# Minibinder variants against the methyltransferase TrmJ

The target is tRNA (cytidine/uridine-2'-O-)-methyltransferase TrmJ from Betaproteobacteria.

Target sequence: MKTRFILVETSHAGNVGAAARAMKVMGFSDLVLVAPRWADVLTREETLQRASGATDVLARARVVPTLDAALDGLSHLCATAMTPRDFGPPTAAPREHLAALVRQAPAPVGVGFVFGPERFGLSNADVYRCHVALSIPTDPDFGSLNLAAALQVIAYEWRQALGGFAPAADTRRAVAPADAQAVAGMLAHWERALVDIGFLDPAAPKKLMPRLNQLFNRAGLTEEEIHILRGVAKAMSQAAARPKP

Starting binder: GGEEESEEERMRYLSQYILNVARDFMKRMVRSGEISDPAFKESMLRKLALILAGLQGLNEEEVYQFLPN

Here is the predicted structure of the unmutated complex.
Amino acid sequence: MKTRFILVETSHAGNVGAAARAMKVMGFSDLVLVAPRWADVLTREETLQRASGATDVLARARVVPTLDAALDGLSHLCATAMTPRDFGPPTAAPREHLAALVRQAPAPVGVGFVFGPERFGLSNADVYRCHVALSIPTDPDFGSLNLAAALQVIAYEWRQALGGFAPAADTRRAVAPADAQAVAGMLAHWERALVDIGFLDPAAPKKLMPRLNQLFNRAGLTEEEIHILRGVAKAMSQAAARPKP
Amino acid sequence: GGEEESEEERMRYLSQYILNVARDFMKRMVRSGEISDPAFKESMLRKLALILAGLQGLNEEEVYQFLPN
């Protein structure tokens, strides 16, 4: 499936560079500029600086005079818009739309994401060329996204819909929290151990076990941590079997 | 003799006793390879110490105020 990012009449070189970087981070490389403010934008110093390690995306990019010239090989066009247009295509959030799009039958031959000028966004004529208008949900009191930031959100959501990238391993996140039955069993073991060491008197228990129950339940214990804590209870009982000096 | 202790003193002794037993137990588990990551031992001891601090009457806000972000 072909993926293309199309920037219409982009006015700031830095945004073009940042867009290229945002694309490459998500494994995309097909960039087309439609009538950019600066004819030499792809080679400007600021563009290259903001692209950082993504200058290969800029080197392959095309500059074309019209949106029509950017549409070859695309069968589905997503406008990006902050507000719905009267008579425009349906508006959708990126996550829901893109997840549904990858499951369509027949699948799209190619998908284009169309971004407008920084100040005023896409013209109505350009939005009306698109099959959907993607609106990134934002705080209703402040919804102004920078062009490259909006592109990064769209590129991330599209990559996720296509199957994503695996994150780096984090061994501290390997295990889900233990269920309530496992926690209760551990606490029953601790209760026996506290009796064995002579600290808990079953005839006058006060509030020790209710307090421990509350504290251990709030700790978010994993199965591995439960096994360790059972081992500690066993170790307490074993220590209690030794004569005191 | 004077074997009876205040409840506060008893909780302090219990907490220290449990931490010492837990430390020795987990040292053996690291040595035997049953805990493959020594950082897990330190994390588990820290978590247990926080639980036992709650037993000594610190409220949850007091504990959270001292935890790193």
């Amino acid at each position: 499936m072909k993926t293309r990012f199309i920037l219409v009449e982009t006015s700031h070189a830095g945004n073009v560079g940042a867009a290229a970087r945002a694309m490459k981070v998500m494994g995309f490389s097909d960039l087309v500029l439609v009538a950019p403010r600066w004819a030499d934008v792809l080679t400007r110093e600021e563009t290259l600086q903001r692209a950082s390690g993504a200058t290969d995306v800029l080197a392959r990019a095309r500059v074309v005079p019209t949106l029509d010239a950017a549409l070859d090989g695309l069968s589905h066009l997503c406008a990006t818009a902050m507000t719905p247009r009267d008579f425009g295509p349906p508006t959708a959030a990126p996550r829901e739309h893109l997840a549904a799009l990858v499951r369509q039958a027949p699948a799209p031959v190619g998908v284009g994401f169309v971004f407008g000028p920084e100040r005023f966004g896409l013209s109505n004529a350009d939005v009306y060329r698109c099959h959907v208008a993607l609106s990134i949900p934002t705080d209703p009191d402040f919804g102004s996204l920078n062009l490259a930031a909006a592109l990064q959100v769209i590129a991330y959501e599209w990559r996720q819909a296509l199957g994503g990238f695996a994150p780096a391993a984090d061994t501290r996140r390997a295990v889900a929290p233990a269920d309530a039955q496992a926690v209760a069993g551990m606490l029953a073991h601790w209760e026996r151990a506290l009796v064995d060491i002579g600290f808990l008197d079953p005839a006058a228990p006060k509030k020790l076990m209710p307090r421990l129950n509350q504290l251990f339940n709030r700790a978010g214990l994993t199965e591995e941590e439960i096994h360790i804590l059972r081992g500690v209870a066993k170790a307490m009982s074993q220590a209690a079997a030794r004569p005191k000096p | 003799g004077g074997e009876e202790e205040s409840e506060e003193e008893r909780m302090r002794y219990l907490s220290q006793y449990i931490l010492n037993v837990a430390r020795d137990f987990m040292k053996r588990m690291v040595r035997s390879g049953e805990i493959s990551d020594p950082a897990f031992k330190e994390s588990m001891l820290r978590k247990l110490a926080l639980i036992l601090a709650g037993l000594q009457g610190l409220n949850e806000e007091e504990v959270y105020q001292f935890l790193p972000n």

All structures here are computed, and every effect on binding is a prediction drawn from them, not a measurement.

## The binder's first and second helices

For binding to the target, the binder variant p.Glu7Asp/p.Ile18Gln is predicted to be strongly detrimental. In the parent (the best design so far), Glu7 forms a salt bridge with target Lys206 and Ile18 rests against target Trp190. The variant cannot be placed reliably, so its contacts are unknown. A shorter acid and a polar amide in a hydrophobic site are both plausible causes.

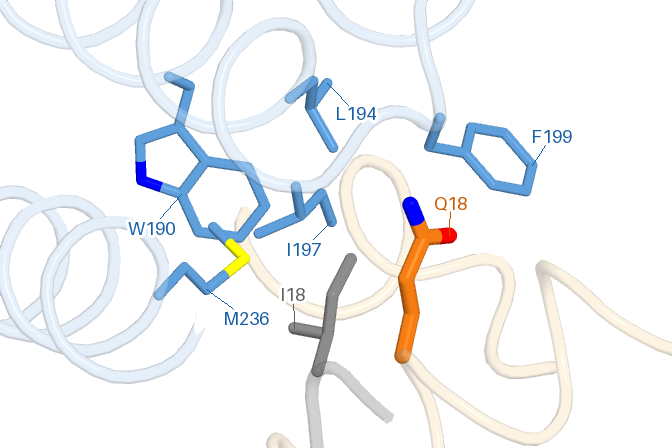
Binder p.Ile18Gln, overlaid on the parent's pose near Trp190 and Phe199, with the old side chain gray, the new one orange and target residues blue. In every panel, a dashed line is a polar contact in that particular model; the description keeps to bonds found in a majority of the models.

In the models, p.Met26Ile/p.Leu55Val appears to compromise binding severely. Position 26 keeps its contact with target Ile228. Leu55 lies against target Leu208, Arg211, Leu212 and Leu215; Val55 retains Leu208 and Leu212 and makes a backbone hydrogen bond to Arg211, but loses Leu215. Valine may be too short here, and both new residues are β-branched, which helices tend to disfavor.

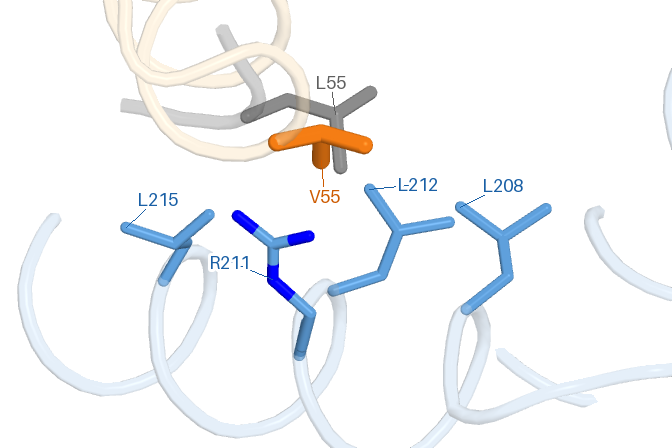
Binder p.Leu55Val beside target Leu208, Arg211, Leu212 and Leu215.

The complex bearing p.Arg10Tyr/p.Phe40Leu is expected to be looser than the parent's. Binder Arg10 leans on target Phe199 and hydrogen-bonds to its backbone, whereas Tyr10 finds no lasting partner. Leu40 keeps target Glu224 and Ile228 but gives up Glu225. Either loss could matter.

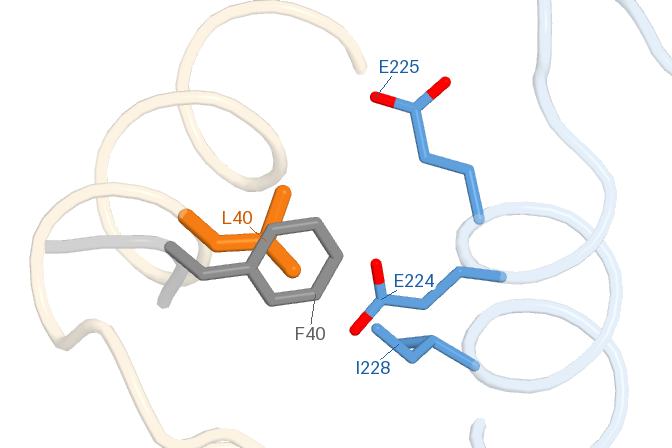
Binder p.Phe40Leu with target Glu224, Glu225 and Ile228.

For target binding, p.Arg10Val/p.Leu14Phe is computed to be roughly neutral, and the parent stays. Val10 loses the arginine's contacts but also removes a positive charge near target Lys206. Phe14 keeps target Phe199 and trades Leu194 and Leu208 for Ile197 and Gly198. Gains and losses may cancel.

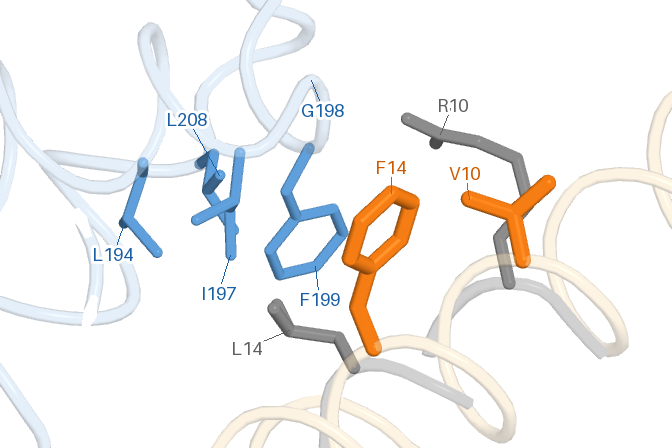
Binder p.Leu14Phe and p.Arg10Val near target Ile197, Gly198 and Phe199.

## Surfaces around target Val232 and Ala219

Per the predictions, p.Phe25Leu/p.Ser43Arg/p.Gln56Met appears to boost binding, and this variant becomes the parent. Leu25 stays on target Gly231 and Val232 but lets go of Ala235. Neither position 43 nor 56 holds a steady target contact before or after. Elsewhere, binder Lys47 gains contact with target Ala219 and a hydrogen bond to the Gly220 backbone. That adjustment may help, but no single mutation can be credited.

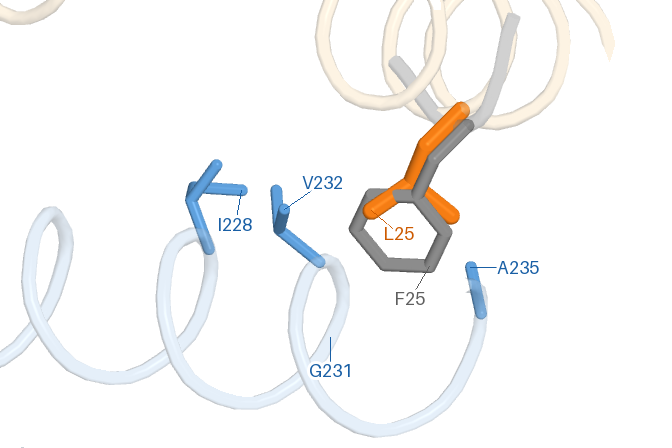
Binder p.Phe25Leu facing target Gly231, Val232 and Ala235.

With p.Leu50Phe/p.Pro68Arg, the modeled complex is likely tighter than the parent's, and both mutations are carried forward. Leu50 makes no steady target contact, while Phe50 spreads over target Leu215, Arg218 and Ala219. Position 68 has no stable partner in either form. The ring plausibly adds buried surface, although the pose also shifts: binder Tyr17 reaches target Ala239, and Arg10 moves its hydrogen bond to target Gly198.

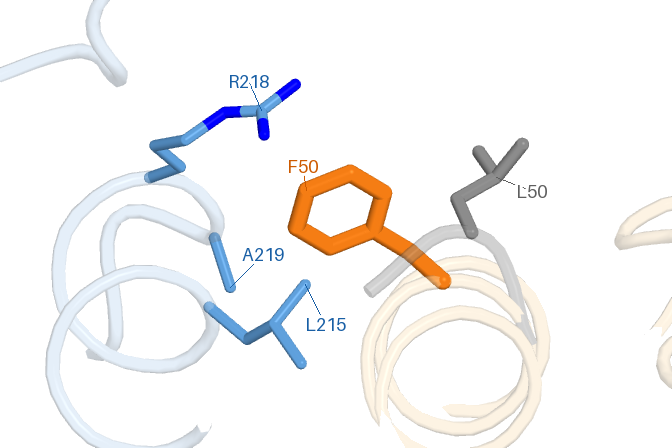
Binder p.Leu50Phe beside target Leu215, Arg218 and Ala219.

## The Phe199 loop and the target's helical face

For binding to the target, p.Leu14Phe/p.Ser15His/p.Gly54Met is predicted to be detrimental. Phe14 adds target Ile197 to its contacts. His15 settles on target Phe199 and Met54 on target Leu215, which the smaller originals only graze. However, binder Ile18 and Leu55 lose Phe199, and binder Leu52 loses target Trp190. The added bulk may displace existing packing.

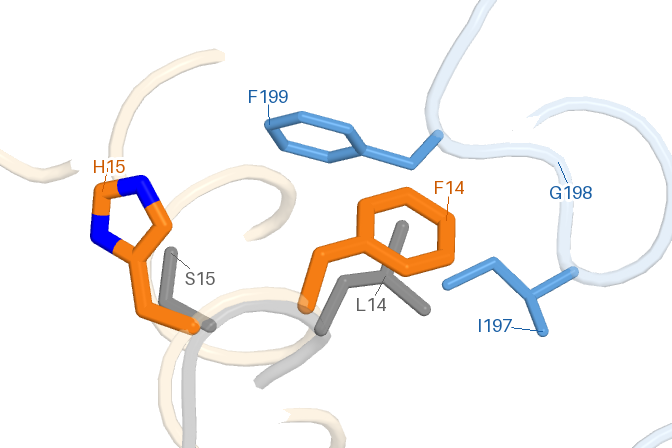
Binder p.Leu14Phe and p.Ser15His by target Ile197, Gly198 and Phe199.

In the calculations, p.Leu25Phe/p.Ile51Tyr appears to compromise binding greatly. The restored Phe25 adds target Ile228. Tyr51 keeps target Phe216 and Leu229 but swaps Ala219 for Leu215, and binder Tyr17, Ala22 and Met29 each lose a contact. A large ring with a hydroxyl may fit poorly in the hydrophobic site that isoleucine occupies.

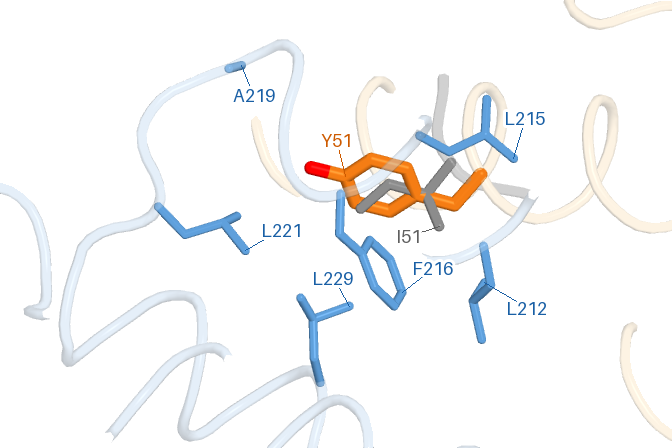
Binder p.Ile51Tyr among target Leu215, Phe216, Ala219 and Leu229.

The predicted complex with p.Tyr17Arg/p.Leu25Phe/p.Phe50Leu is likely about as tight as the parent's, so the parent is kept. Arg17 retains target Ile197, drops Met236 and hydrogen-bonds to the Ala239 backbone. Phe25 gains target Ile228 and Ala235, while Leu50 holds only target Leu215. Both reversions are tolerated in this combination, which suggests that Tyr51 is the main liability in the previous variant.

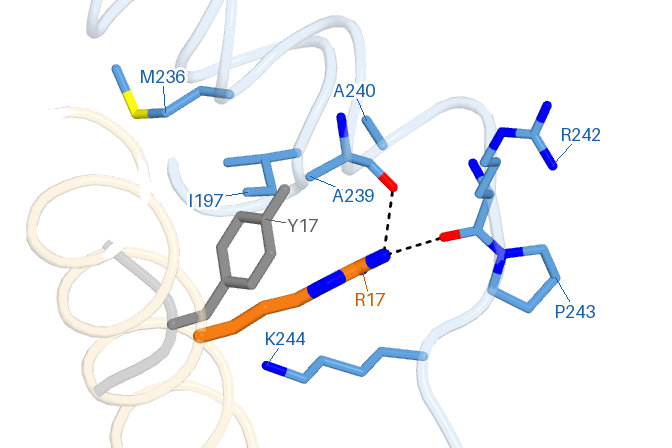
Binder p.Tyr17Arg near target Ile197, Met236 and Ala239.

For target binding, p.Leu25Trp/p.Ile35Arg/p.Leu55Met is expected to be detrimental. Trp25 adds target Ile228, while Arg35 abandons that residue for a salt bridge with target Glu224. Met55 leaves target Leu208 and reaches Trp190 and Leu194. Binder Tyr17 loses target Met236, and binder Ala22 loses target Val232. The new contacts seem not to repay the disturbed packing.

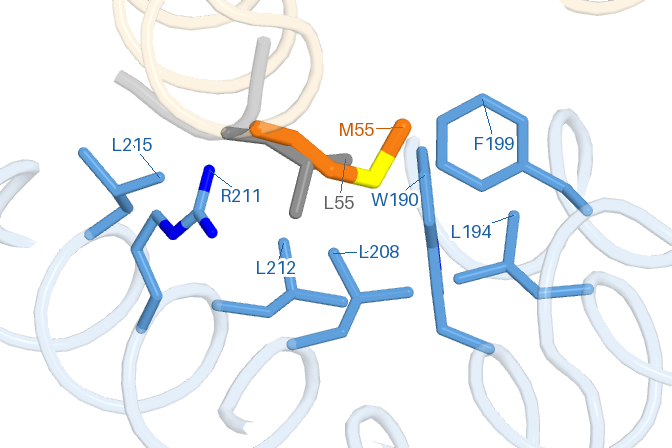
Binder p.Leu55Met among target Trp190, Leu194, Phe199, Leu208 and Leu212.

## The patch from target Leu215 to Val232

Per the models, p.Arg10Lys/p.Phe40Arg/p.Phe50Met appears to weaken binding. Lys10 only brushes target Gly198, losing the hydrogen bond. Arg40 exchanges the ring's packing on target Glu224, Glu225 and Ile228 for a salt bridge to Glu224, and Met50 loses target Leu215. As with Arg35, an ion pair that probably competes with water may be a poor trade for packing.

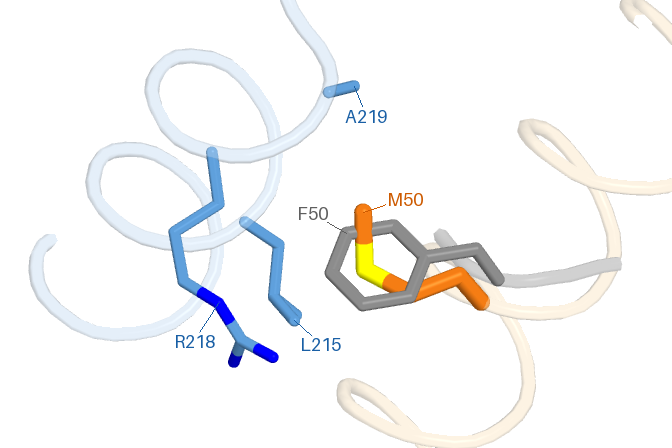
Binder p.Phe50Met with target Leu215, Arg218 and Ala219.

The complex carrying p.Arg10Asn/p.Leu48Phe is likely looser than the parent's, according to the prediction. Asn10 loses the hydrogen bond to target Gly198. Leu48 hardly meets target Leu229, whereas Phe48 lies against Ile228, Leu229 and Val232. The lost bond or crowding by the ring could be responsible, but the contacts do not settle it.

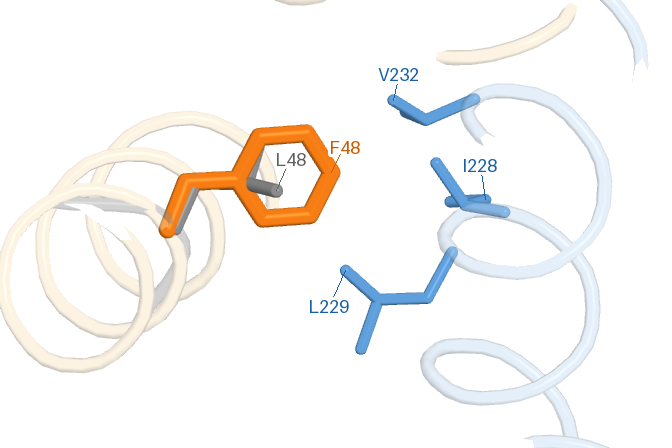
Binder p.Leu48Phe against target Ile228, Leu229 and Val232.

For binding to the target, p.Phe40Thr/p.Met44Val/p.Phe50Glu is computed to be highly detrimental. Thr40 keeps only a glancing contact with target Glu224, and Val44 retains target Ile228 but loses Glu225. Glu50 forms a salt bridge with target Arg218 in place of the ring's packing. Much of the hydrophobic cover from the binder's second helix disappears, which probably outweighs the charge pairing.

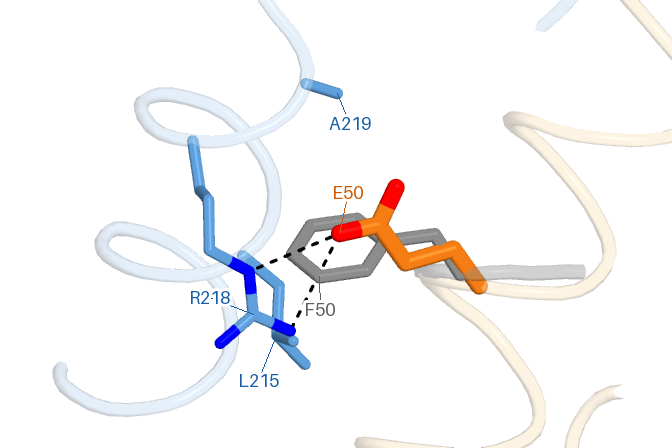
Binder p.Phe50Glu near target Leu215, Arg218 and Ala219.

In the predictions, p.Lys47Asp/p.Phe50Arg appears to compromise binding heavily. Binder Lys47 pairs with target Glu225 and hydrogen-bonds to the Ala219 and Gly220 backbones. Asp47 loses all of this and puts a negative charge beside Glu225, while Arg50 merely skims target Leu215 and Ala219. Repulsion and lost packing probably compound each other.

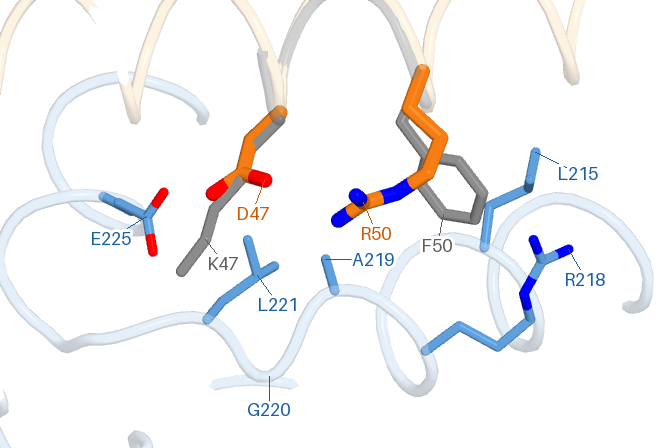
Binder p.Lys47Asp and p.Phe50Arg near target Arg218, Ala219, Gly220 and Glu225.

## Contacts across both binder helices

With p.Met11Phe/p.Val21Glu/p.Phe50Glu, the computed complex is likely far looser than the parent's. Position 11 stays on target Phe199. Glu21 keeps valine's neighbors, target Ala235 and Met236, but brings a charge to that nonpolar surface. This time Glu50 makes no salt bridge and scarcely reaches the target. The cost of stripping water from these acids may go unrepaid.

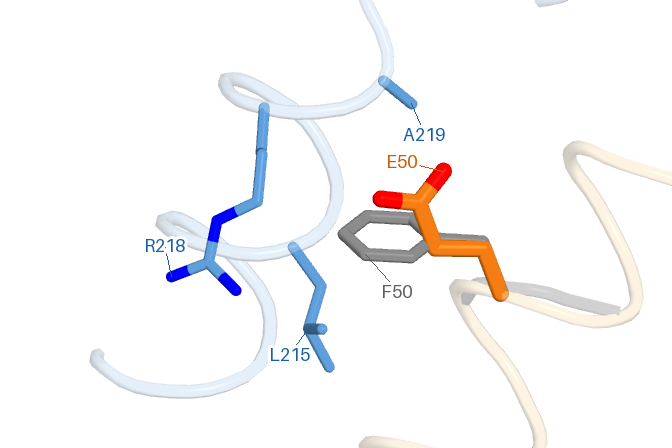
Binder p.Phe50Glu alongside target Leu215, Arg218 and Ala219.

For target binding, p.Leu25Asn/p.Phe40Tyr is predicted to be very detrimental. Asn25 keeps target Val232 and hydrogen-bonds to the Ile228 backbone, but loses Gly231. Tyr40 preserves the phenylalanine's contacts and adds target Arg173, while binder Tyr17 loses target Met236. These modest changes explain the large drop poorly; burying a polar amide or hydroxyl may contribute.

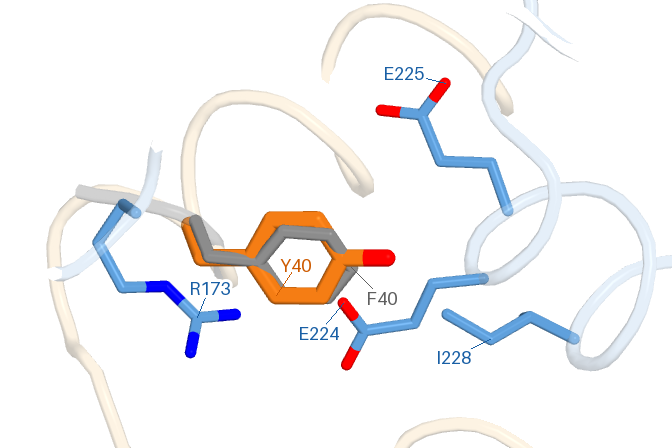
Binder p.Phe40Tyr with target Arg173, Glu224, Glu225 and Ile228.

Per the calculations, p.Ile18Leu/p.Leu55Asp appears to compromise binding severely. In the parent, Ile18 contacts target Ile197, Phe199 and Met236, and Leu55 sits among target Phe199, Leu208 and Leu212. No trustworthy pose emerges for the variant. A carboxylate in that hydrophobic pocket is the likelier cause, though the change at 18 is not tested alone.

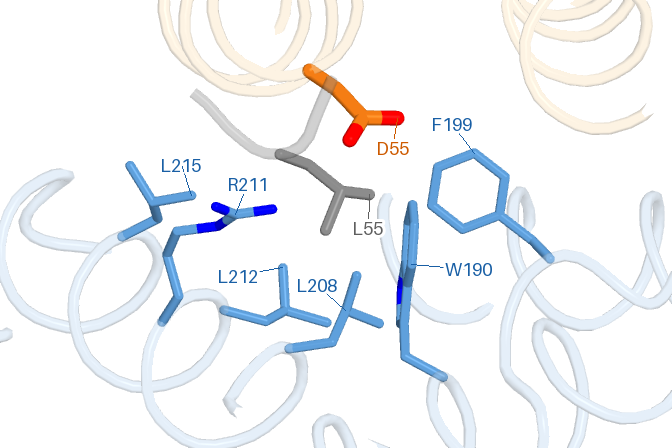
Binder p.Leu55Asp, overlaid on the parent's pose among target Phe199, Leu208, Arg211 and Leu212.

## What the target asks of a binder

The best design carries p.Phe25Leu/p.Ser43Arg/p.Leu50Phe/p.Gln56Met/p.Pro68Arg. It is predicted to bind far better than the starting binder, with a confidently modeled interface.

Final binder: GGEEESEEERMRYLSQYILNVARDLMKRMVRSGEISDPAFKERMLRKLAFILAGLMGLNEEEVYQFLRN

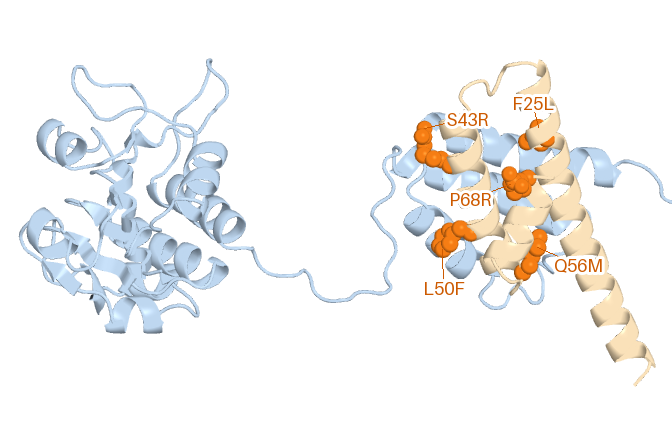
The whole final complex, with the target pale blue, the binder pale orange and side chains that differ from the start as orange spheres.

The predictions favor a largely hydrophobic face across the binder's first two helices, although mutations are always tested together and individual preferences remain inferences. On the first helix, Met11, Leu14 and Ile18 cover target Phe199, and Tyr17 and Val21 meet target Met236. Position 25, over target Gly231 and Val232, suits leucine or phenylalanine. Binder Met29, Ile35, Phe40 and Met44 surround target Ile228, and every variant replacing Phe40 fares worse.

On the second helix, the models favor aliphatic Ile51 against target Phe216 and Leu229, and Leu55 against target Leu208 and Leu212. Phenylalanine at 50 gives the broadest cover of target Leu215, Arg218 and Ala219, though leucine can be tolerated. The main polar anchor is binder Lys47, whose positive charge complements target Glu225 and the nearby backbone. Binder Arg10 adds a hydrogen bond to the target backbone but is not always needed.

The predictions argue against an acid at binder position 47, charges at 21, 40, 50 or 55, and polar side chains at 18, 25 or 51. They also disfavor trading hydrophobic packing for a salt bridge, or adding bulk that gains new contacts at the expense of established ones.